# Mutating a minibinder against UPF0122 protein GX864_03605

The target is UPF0122 protein GX864_03605, from the Terrabacteria group.

Target sequence: MEEIILLNELYDYYGELLTEKQRFYFEKYYFENLTMQEIAEIESVSKNAVSKQLDTIVKKLKDYEDKLKLKNKKENIRKIINKLDQEVQEEIEKHL

Starting binder sequence: GLEEEILKGLTPREREAYLELKKKVKENPQRSRRPFIILVMVFAEKNPGASAEELRKMAGDVVAKLRKVMKKRGIKSWAELLQ

All structures and binding outcomes here come from computation, and none has been measured.

## 1. M41W+R67H

With M41W+R67H, the complex is predicted to form far less readily, so the starting design remains the parent, the design each new candidate is made from. In the parent, binder Met41 rests on target Ile5, while binder Arg67 hydrogen-bonds to the backbone of target Glu32 and lies against target Leu34. The candidate has no reliable bound structure, and the two mutations' effects cannot be separated.

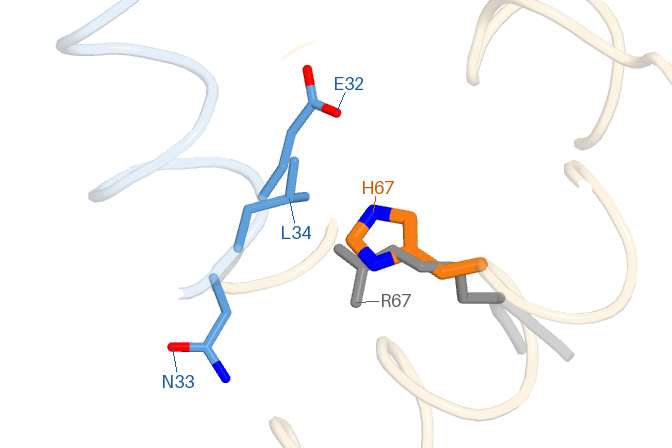
R67H near target Glu32, Asn33 and Leu34, with the old side chain gray, the new one orange and target residues blue. Only one of the repeated predictions is pictured each time, with dashes for its possible hydrogen bonds; the discussion ignores those that don't recur across predictions.

## 2. F36E+V63A

Introducing F36E+V63A sharply lowers predicted affinity, leaving no dependable placement on the target. Binder Phe36 normally sits against target Ile4, Glu32 and Asn33, whereas binder Val63 only grazes Glu32. Replacing the ring with a negative charge beside a target glutamate is a plausible cause, though this pair does not isolate it. The parent stays.

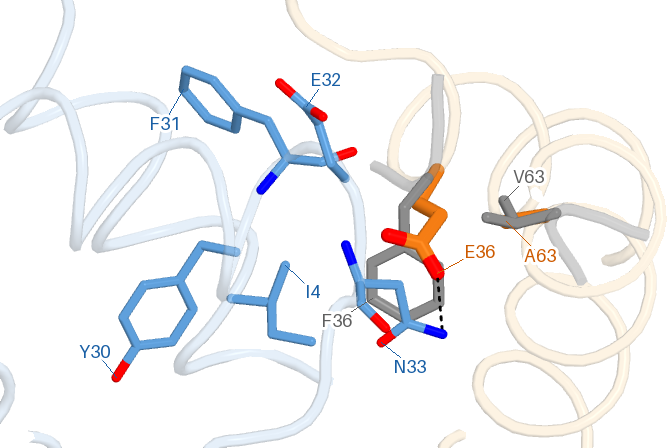
F36E+V63A with target Ile4 and Tyr30 through Asn33.

## 3. R56N

The prediction is that R56N weakens binding, so it is dropped. Binder Arg56 forms a salt bridge with target Glu2, while the shorter, neutral asparagine merely brushes target Ile4. Losing the charge pair probably explains the decline.

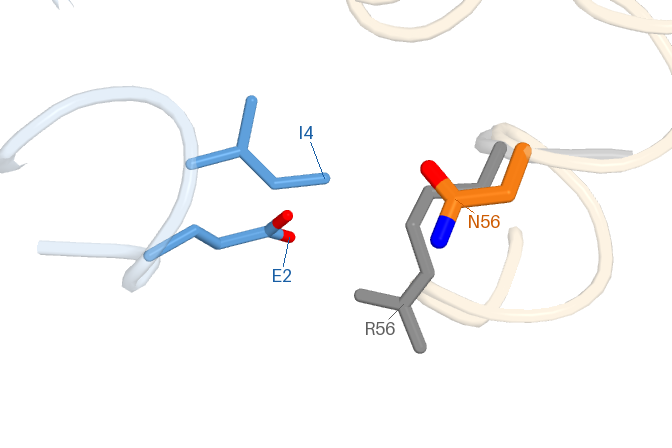
R56N beside target Glu2 and Ile4.

## 4. F36L

Modelling suggests that F36L hinders recognition of the target, and the parent is kept. Binder Leu36 retains the backbone hydrogen bond to target Phe31 and contact with target Ile4 and Asn33, but trades target Glu32 for Tyr30. Binder Arg34, Gly60 and Val63 gain contacts, yet binder Arg33 loses its salt bridge to target Glu27. Leucine may fill this site less well than a broad ring.

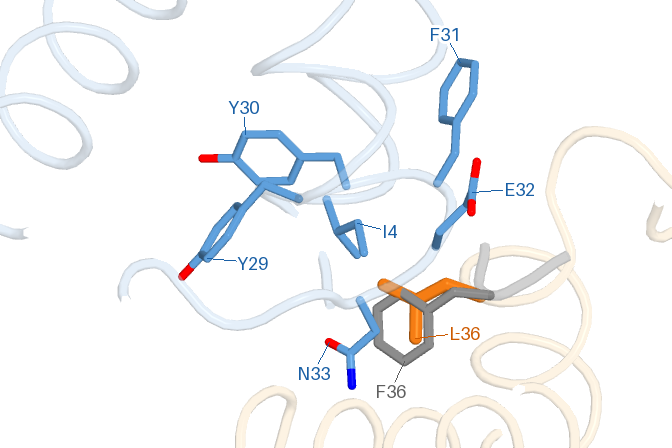
F36L among target Ile4 and Tyr29 through Asn33.

## 5. R56Q+R67W

With R56Q+R67W, predicted binding goes down steeply, and neither mutation is kept. The pair removes the binder arginines that reach target Glu2 and the backbone of target Glu32, and no trustworthy complex emerges. Shedding positive charge near an acidic surface could be part of the cost.

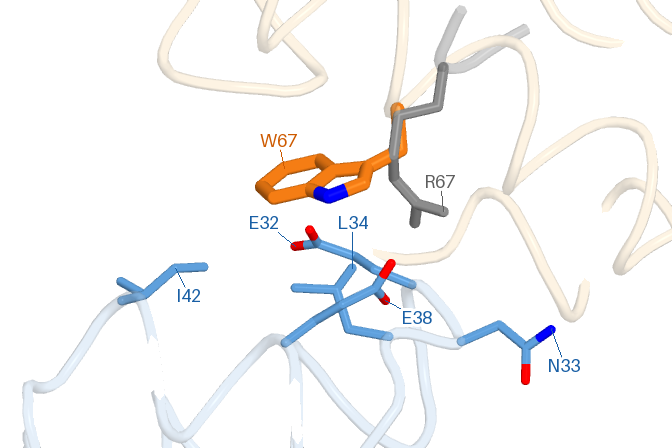
R67W with target Glu32, Asn33, Leu34, Glu38 and Ile42.

## 6. R33I+F36W

Placed in the parent, R33I+F36W seems to matter little for predicted binding and is not adopted. Binder Ile33 gives up the salt bridge to target Glu27 and leans on target Phe31. Binder Trp36 keeps the phenylalanine's contacts and adds target Tyr30, while binder Val40 and Leu55 pick up target Met1. The added packing may offset the lost charge pair.

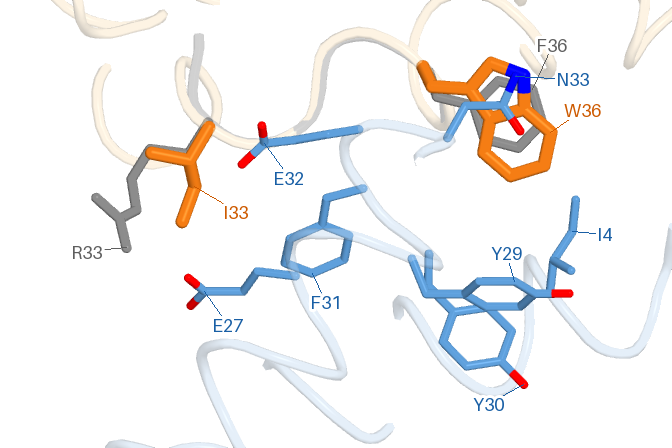
R33I+F36W with target Ile4, Glu27 and Tyr29 through Asn33.

## 7. R34L

If the binder takes on R34L, the complex is expected to form much less readily. Binder Arg34 reaches from a loop to hydrogen-bond with target Asn8, form a salt bridge with target Asp12 and lie against target Phe31. Leucine can supply neither polar interaction, which likely explains why the candidate finds no convincing binding position. The parent stands.

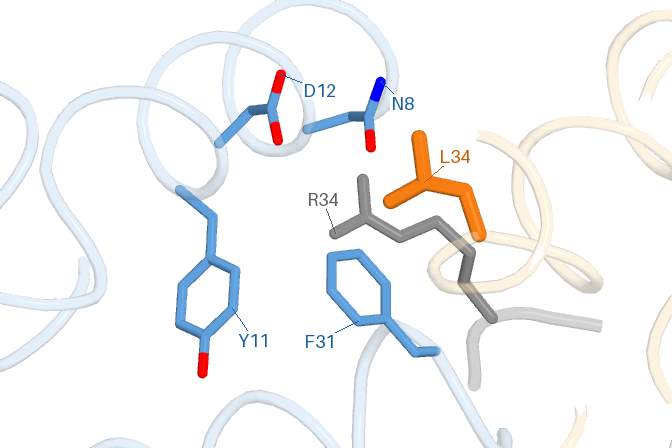
R34L facing target Asn8, Tyr11, Asp12 and Phe31.

## 8. M41Y+R67I

Introducing M41Y+R67I greatly lowers computed affinity, and the pair is discarded. As in candidate 1, a ring replaces the binder's flexible methionine beside target Ile5, and the arginine that bonds to the target Glu32 backbone disappears. Either change could be responsible, and the bound structure is too uncertain to tell.

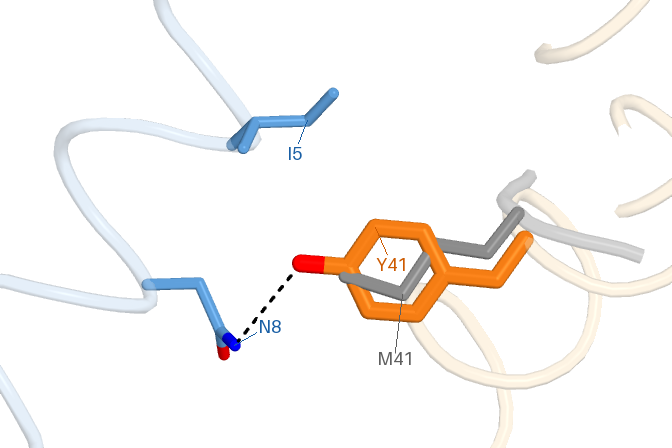
M41Y next to target Ile5 and Asn8.

## 9. R34I+V63I

The expectation is that R34I+V63I weakens binding severely, so the parent is unchanged. No well-defined complex results. Like leucine, isoleucine at binder position 34 cannot make polar bonds to target Asn8 and Asp12. That could suffice, although a contribution from V63I cannot be excluded.

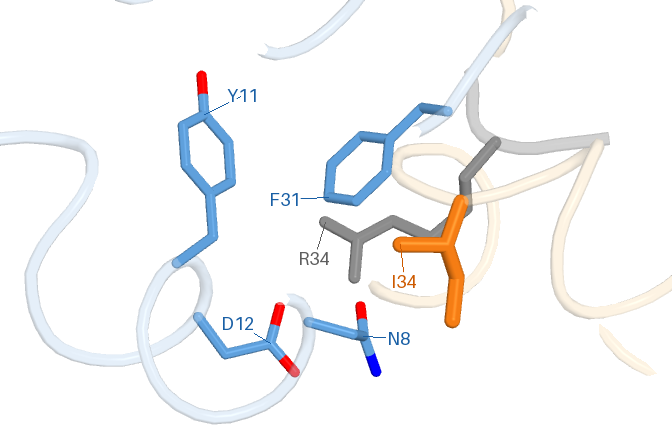
R34I with target Asn8, Tyr11, Asp12 and Phe31.

## 10. R34K+A44Q

Modelling suggests that R34K+A44Q enhances recognition, and this candidate becomes the parent. Binder Lys34, still long and positive, preserves the interactions with target Asn8, Asp12 and Phe31. Binder Gln44 just reaches target Glu2 and Ile5, where alanine made no lasting contact. These small differences do not show which mutation brings the gain.

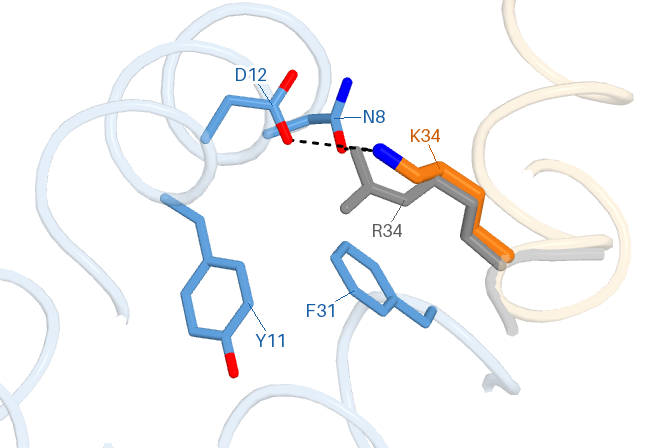
R34K alongside target Asn8, Tyr11, Asp12 and Phe31.

## 11. I37V

With I37V, predicted binding goes up, and the mutation joins R34K+A44Q in the new parent. Binder Ile37 contacts target Ile4, Asn8, Tyr30 and Phe31, and valine keeps all but Tyr30. A lost contact does not itself explain an improvement, but a side chain one carbon smaller may let the surfaces settle together more comfortably.

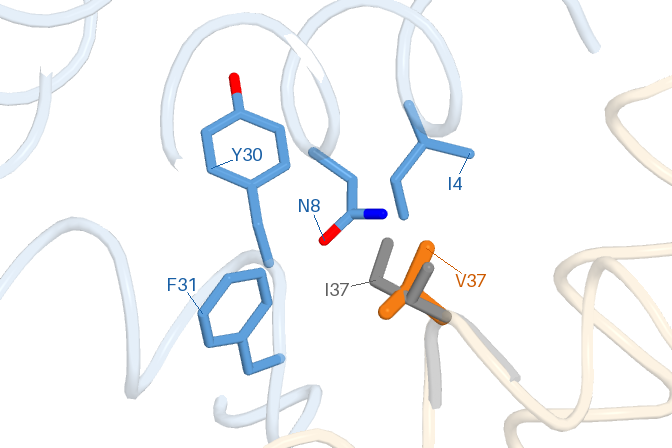
I37V among target Ile4, Asn8, Tyr30 and Phe31.

## 12. R33D+F36H

In this parent, R33D+F36H appears highly unfavorable to predicted binding and is rejected. Binder Asp33 loses the salt bridge to target Glu27 and brings negative charge near target Glu32. Binder His36 keeps the backbone bond to target Phe31, but its packing shrinks to target Asn33 alone. Charge repulsion and lost hydrophobic contact may both contribute.

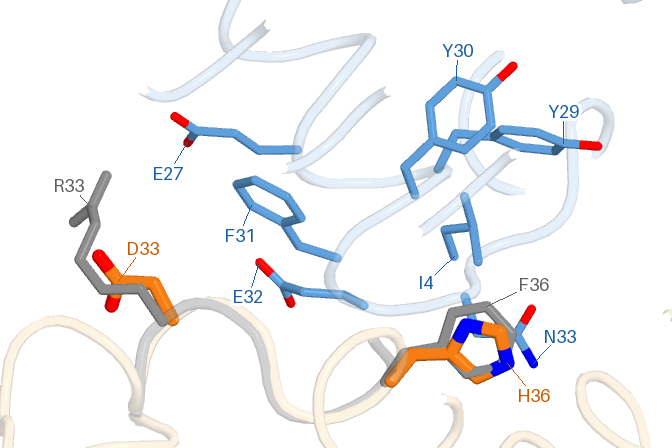
R33D+F36H with target Ile4, Glu27 and Tyr29 through Asn33.

## 13. L55F

If the binder carries L55F, the complex is predicted to form about as readily, and the parent stays. Binder Leu55 touches target Met1, whereas phenylalanine makes no consistent target contact. This contact with the end of the target chain therefore seems dispensable.

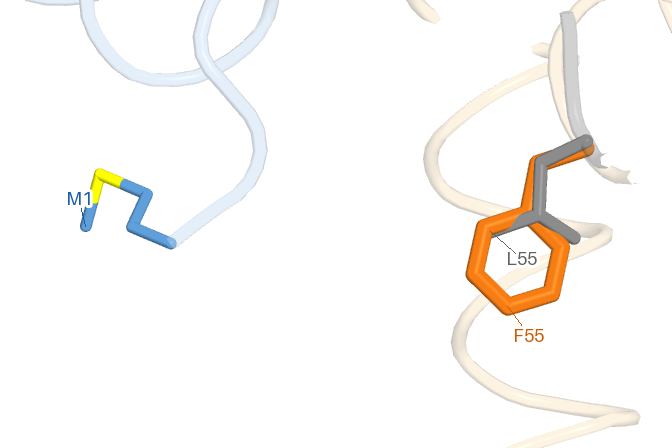
L55F and target Met1.

## 14. V63N+R67N

Introducing V63N+R67N lowers modelled affinity, so neither mutation is carried forward. Binder position 63 skims target Glu32 and Asn33 with either side chain. Binder Asn67 loses the hydrogen bond to the target Glu32 backbone, and binder Trp78 also loses its hydrogen bond to that residue. A looser hold on Glu32 is the likely explanation.

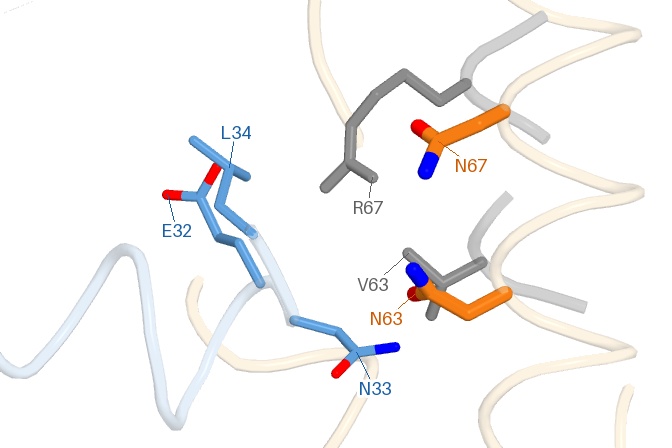
V63N+R67N near target Glu32, Asn33 and Leu34.

## 15. Q44F

The prediction is that Q44F greatly weakens binding, and glutamine is retained. In the current parent, binder Gln44 lies against target Met1, and phenylalanine does the same, so the contacts do not explain the drop. A rigid, bulky ring may simply suit this position poorly.

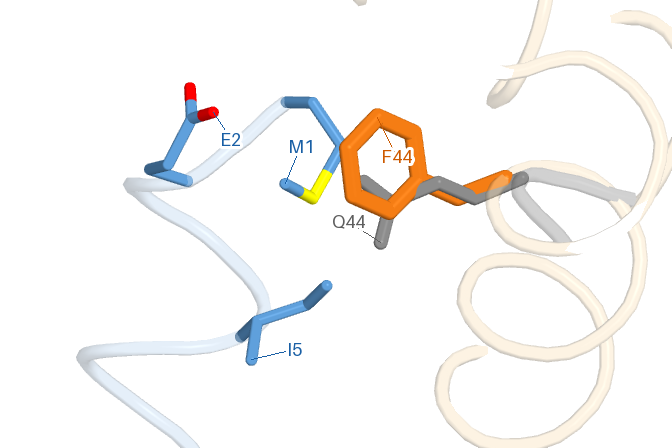
Q44F with target Met1, Glu2 and Ile5.

## 16. V37T

Modelling suggests that V37T has little effect on recognition, so valine stays. Binder Thr37 keeps contact with target Ile4 and Asn8, loses target Phe31 and gains a hydrogen bond to the backbone of target Tyr30. Threonine resembles valine in size and branching, and its hydroxyl may compensate for the lost packing.

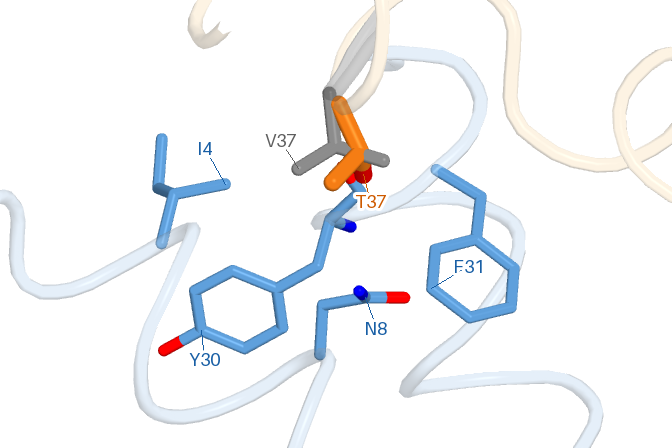
V37T among target Ile4, Asn8, Tyr30 and Phe31.

## 17. V40M+A52W

With V40M+A52W, predicted binding stays roughly level, and the parent is kept. Binder Met40 reaches target Ile4, where valine had no stable contact, and binder Trp52 meets target Glu2 and Ile5 in place of alanine's contact with target Met1. Larger side chains find new partners here without an evident net benefit.

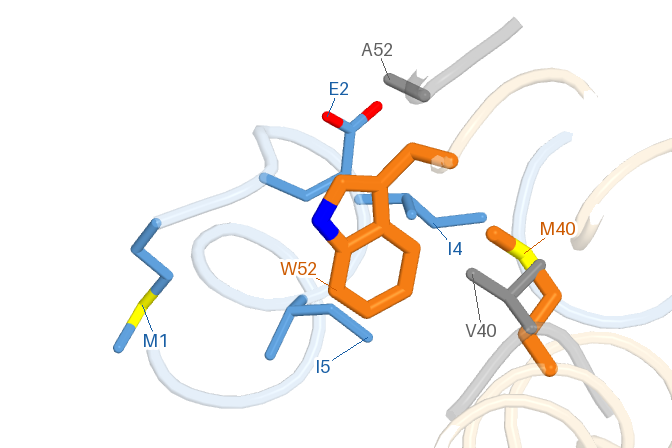
V40M+A52W with target Met1, Glu2, Ile4 and Ile5.

## 18. R31L+K34R

Placed in the parent, R31L+K34R appears favorable to predicted binding, and the candidate takes over as parent. The restored binder Arg34 engages target Asn8, Asp12 and Phe31 just as lysine does. Binder position 31 has no persistent target contact before or after. The contacts leave the gain unexplained, and neither mutation can be credited alone.

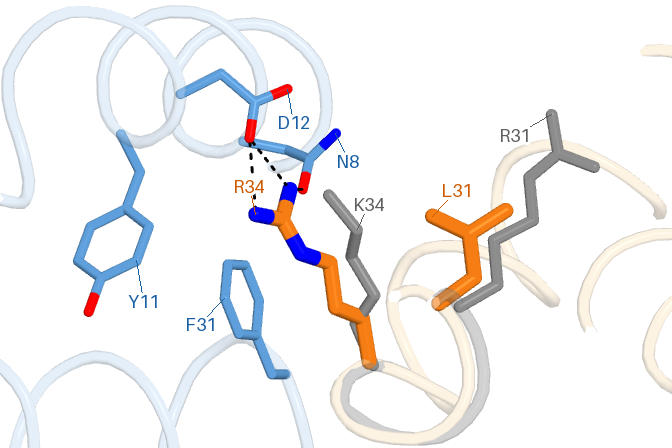
R31L+K34R with target Asn8, Tyr11, Asp12 and Phe31.

## 19. R33V+F36L

If the binder undergoes R33V+F36L, the complex is expected to form less readily, so the parent stands. Binder Val33 cannot keep the salt bridge to target Glu27. Binder Leu36 retains its backbone bond but shifts its packing from target Ile4 and Glu32 to Tyr30 and Phe31. Binder Met41 loses target Asn8, and new hydrogen bonds from binder Arg56 to target Tyr29 and Asn33 apparently fail to compensate. The result echoes F36L alone.

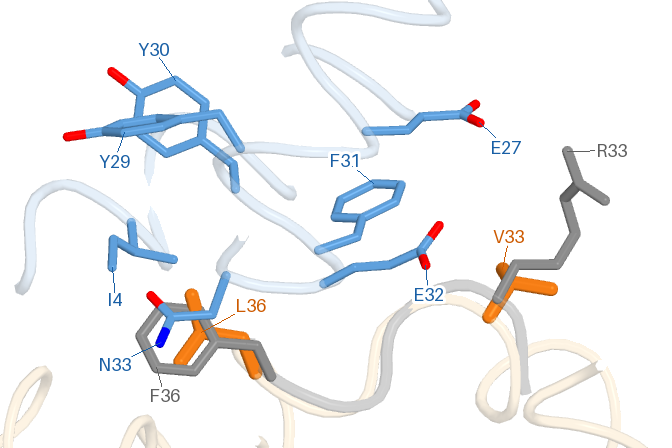
R33V+F36L with target Ile4, Glu27 and Tyr29 through Asn33.

## The final design and what the target favors

The best design is candidate 18, which carries R31L+I37V+A44Q relative to the start. It is predicted to bind far better than the starting design, with a confidently modelled interface.

Final binder sequence: GLEEEILKGLTPREREAYLELKKKVKENPQLSRRPFVILVMVFQEKNPGASAEELRKMAGDVVAKLRKVMKKRGIKSWAELLQ

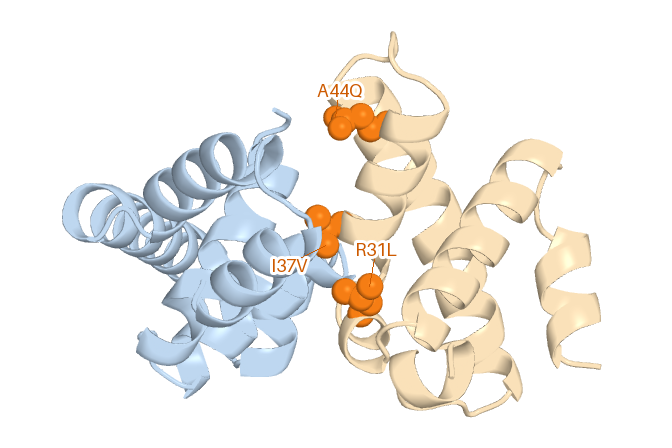
The final complex, with the target pale blue, the binder pale orange and side chains that differ from the start as orange spheres.

The predictions favor hydrophobic packing around target Ile4, Ile5 and Phe31, supplied by binder Phe36, Val37, Val40 and Met41. Binder position 36 does best with a large hydrophobic ring: phenylalanine serves, and tryptophan is tolerated alongside R33I. Leucine fares worse there, and the pairs containing glutamate or histidine fare far worse. Binder position 37 prefers a small branched side chain, valine or threonine.

Around this core, the predictions favor positive charges and hydrogen-bond donors facing the acidic target. Binder position 34 is the clearest case, calling for arginine or lysine to engage target Asn8 and Asp12. Binder Arg33 pairs with target Glu27, although added packing may substitute for it. Binder Arg67 and Trp78 hold target Glu32, and every candidate lacking Arg67 does worse, though each also carries another mutation. Binder Arg56 is preferred over asparagine, even though its starting salt bridge is absent from the final interface.

The predictions argue against an aliphatic side chain at binder position 34, against phenylalanine at 44, where glutamine is accepted, and, on the evidence of paired mutations only, against rings at 41 or acidic side chains at 33 and 36. They favor keeping the charged anchors and fitting the core closely over adding bulk.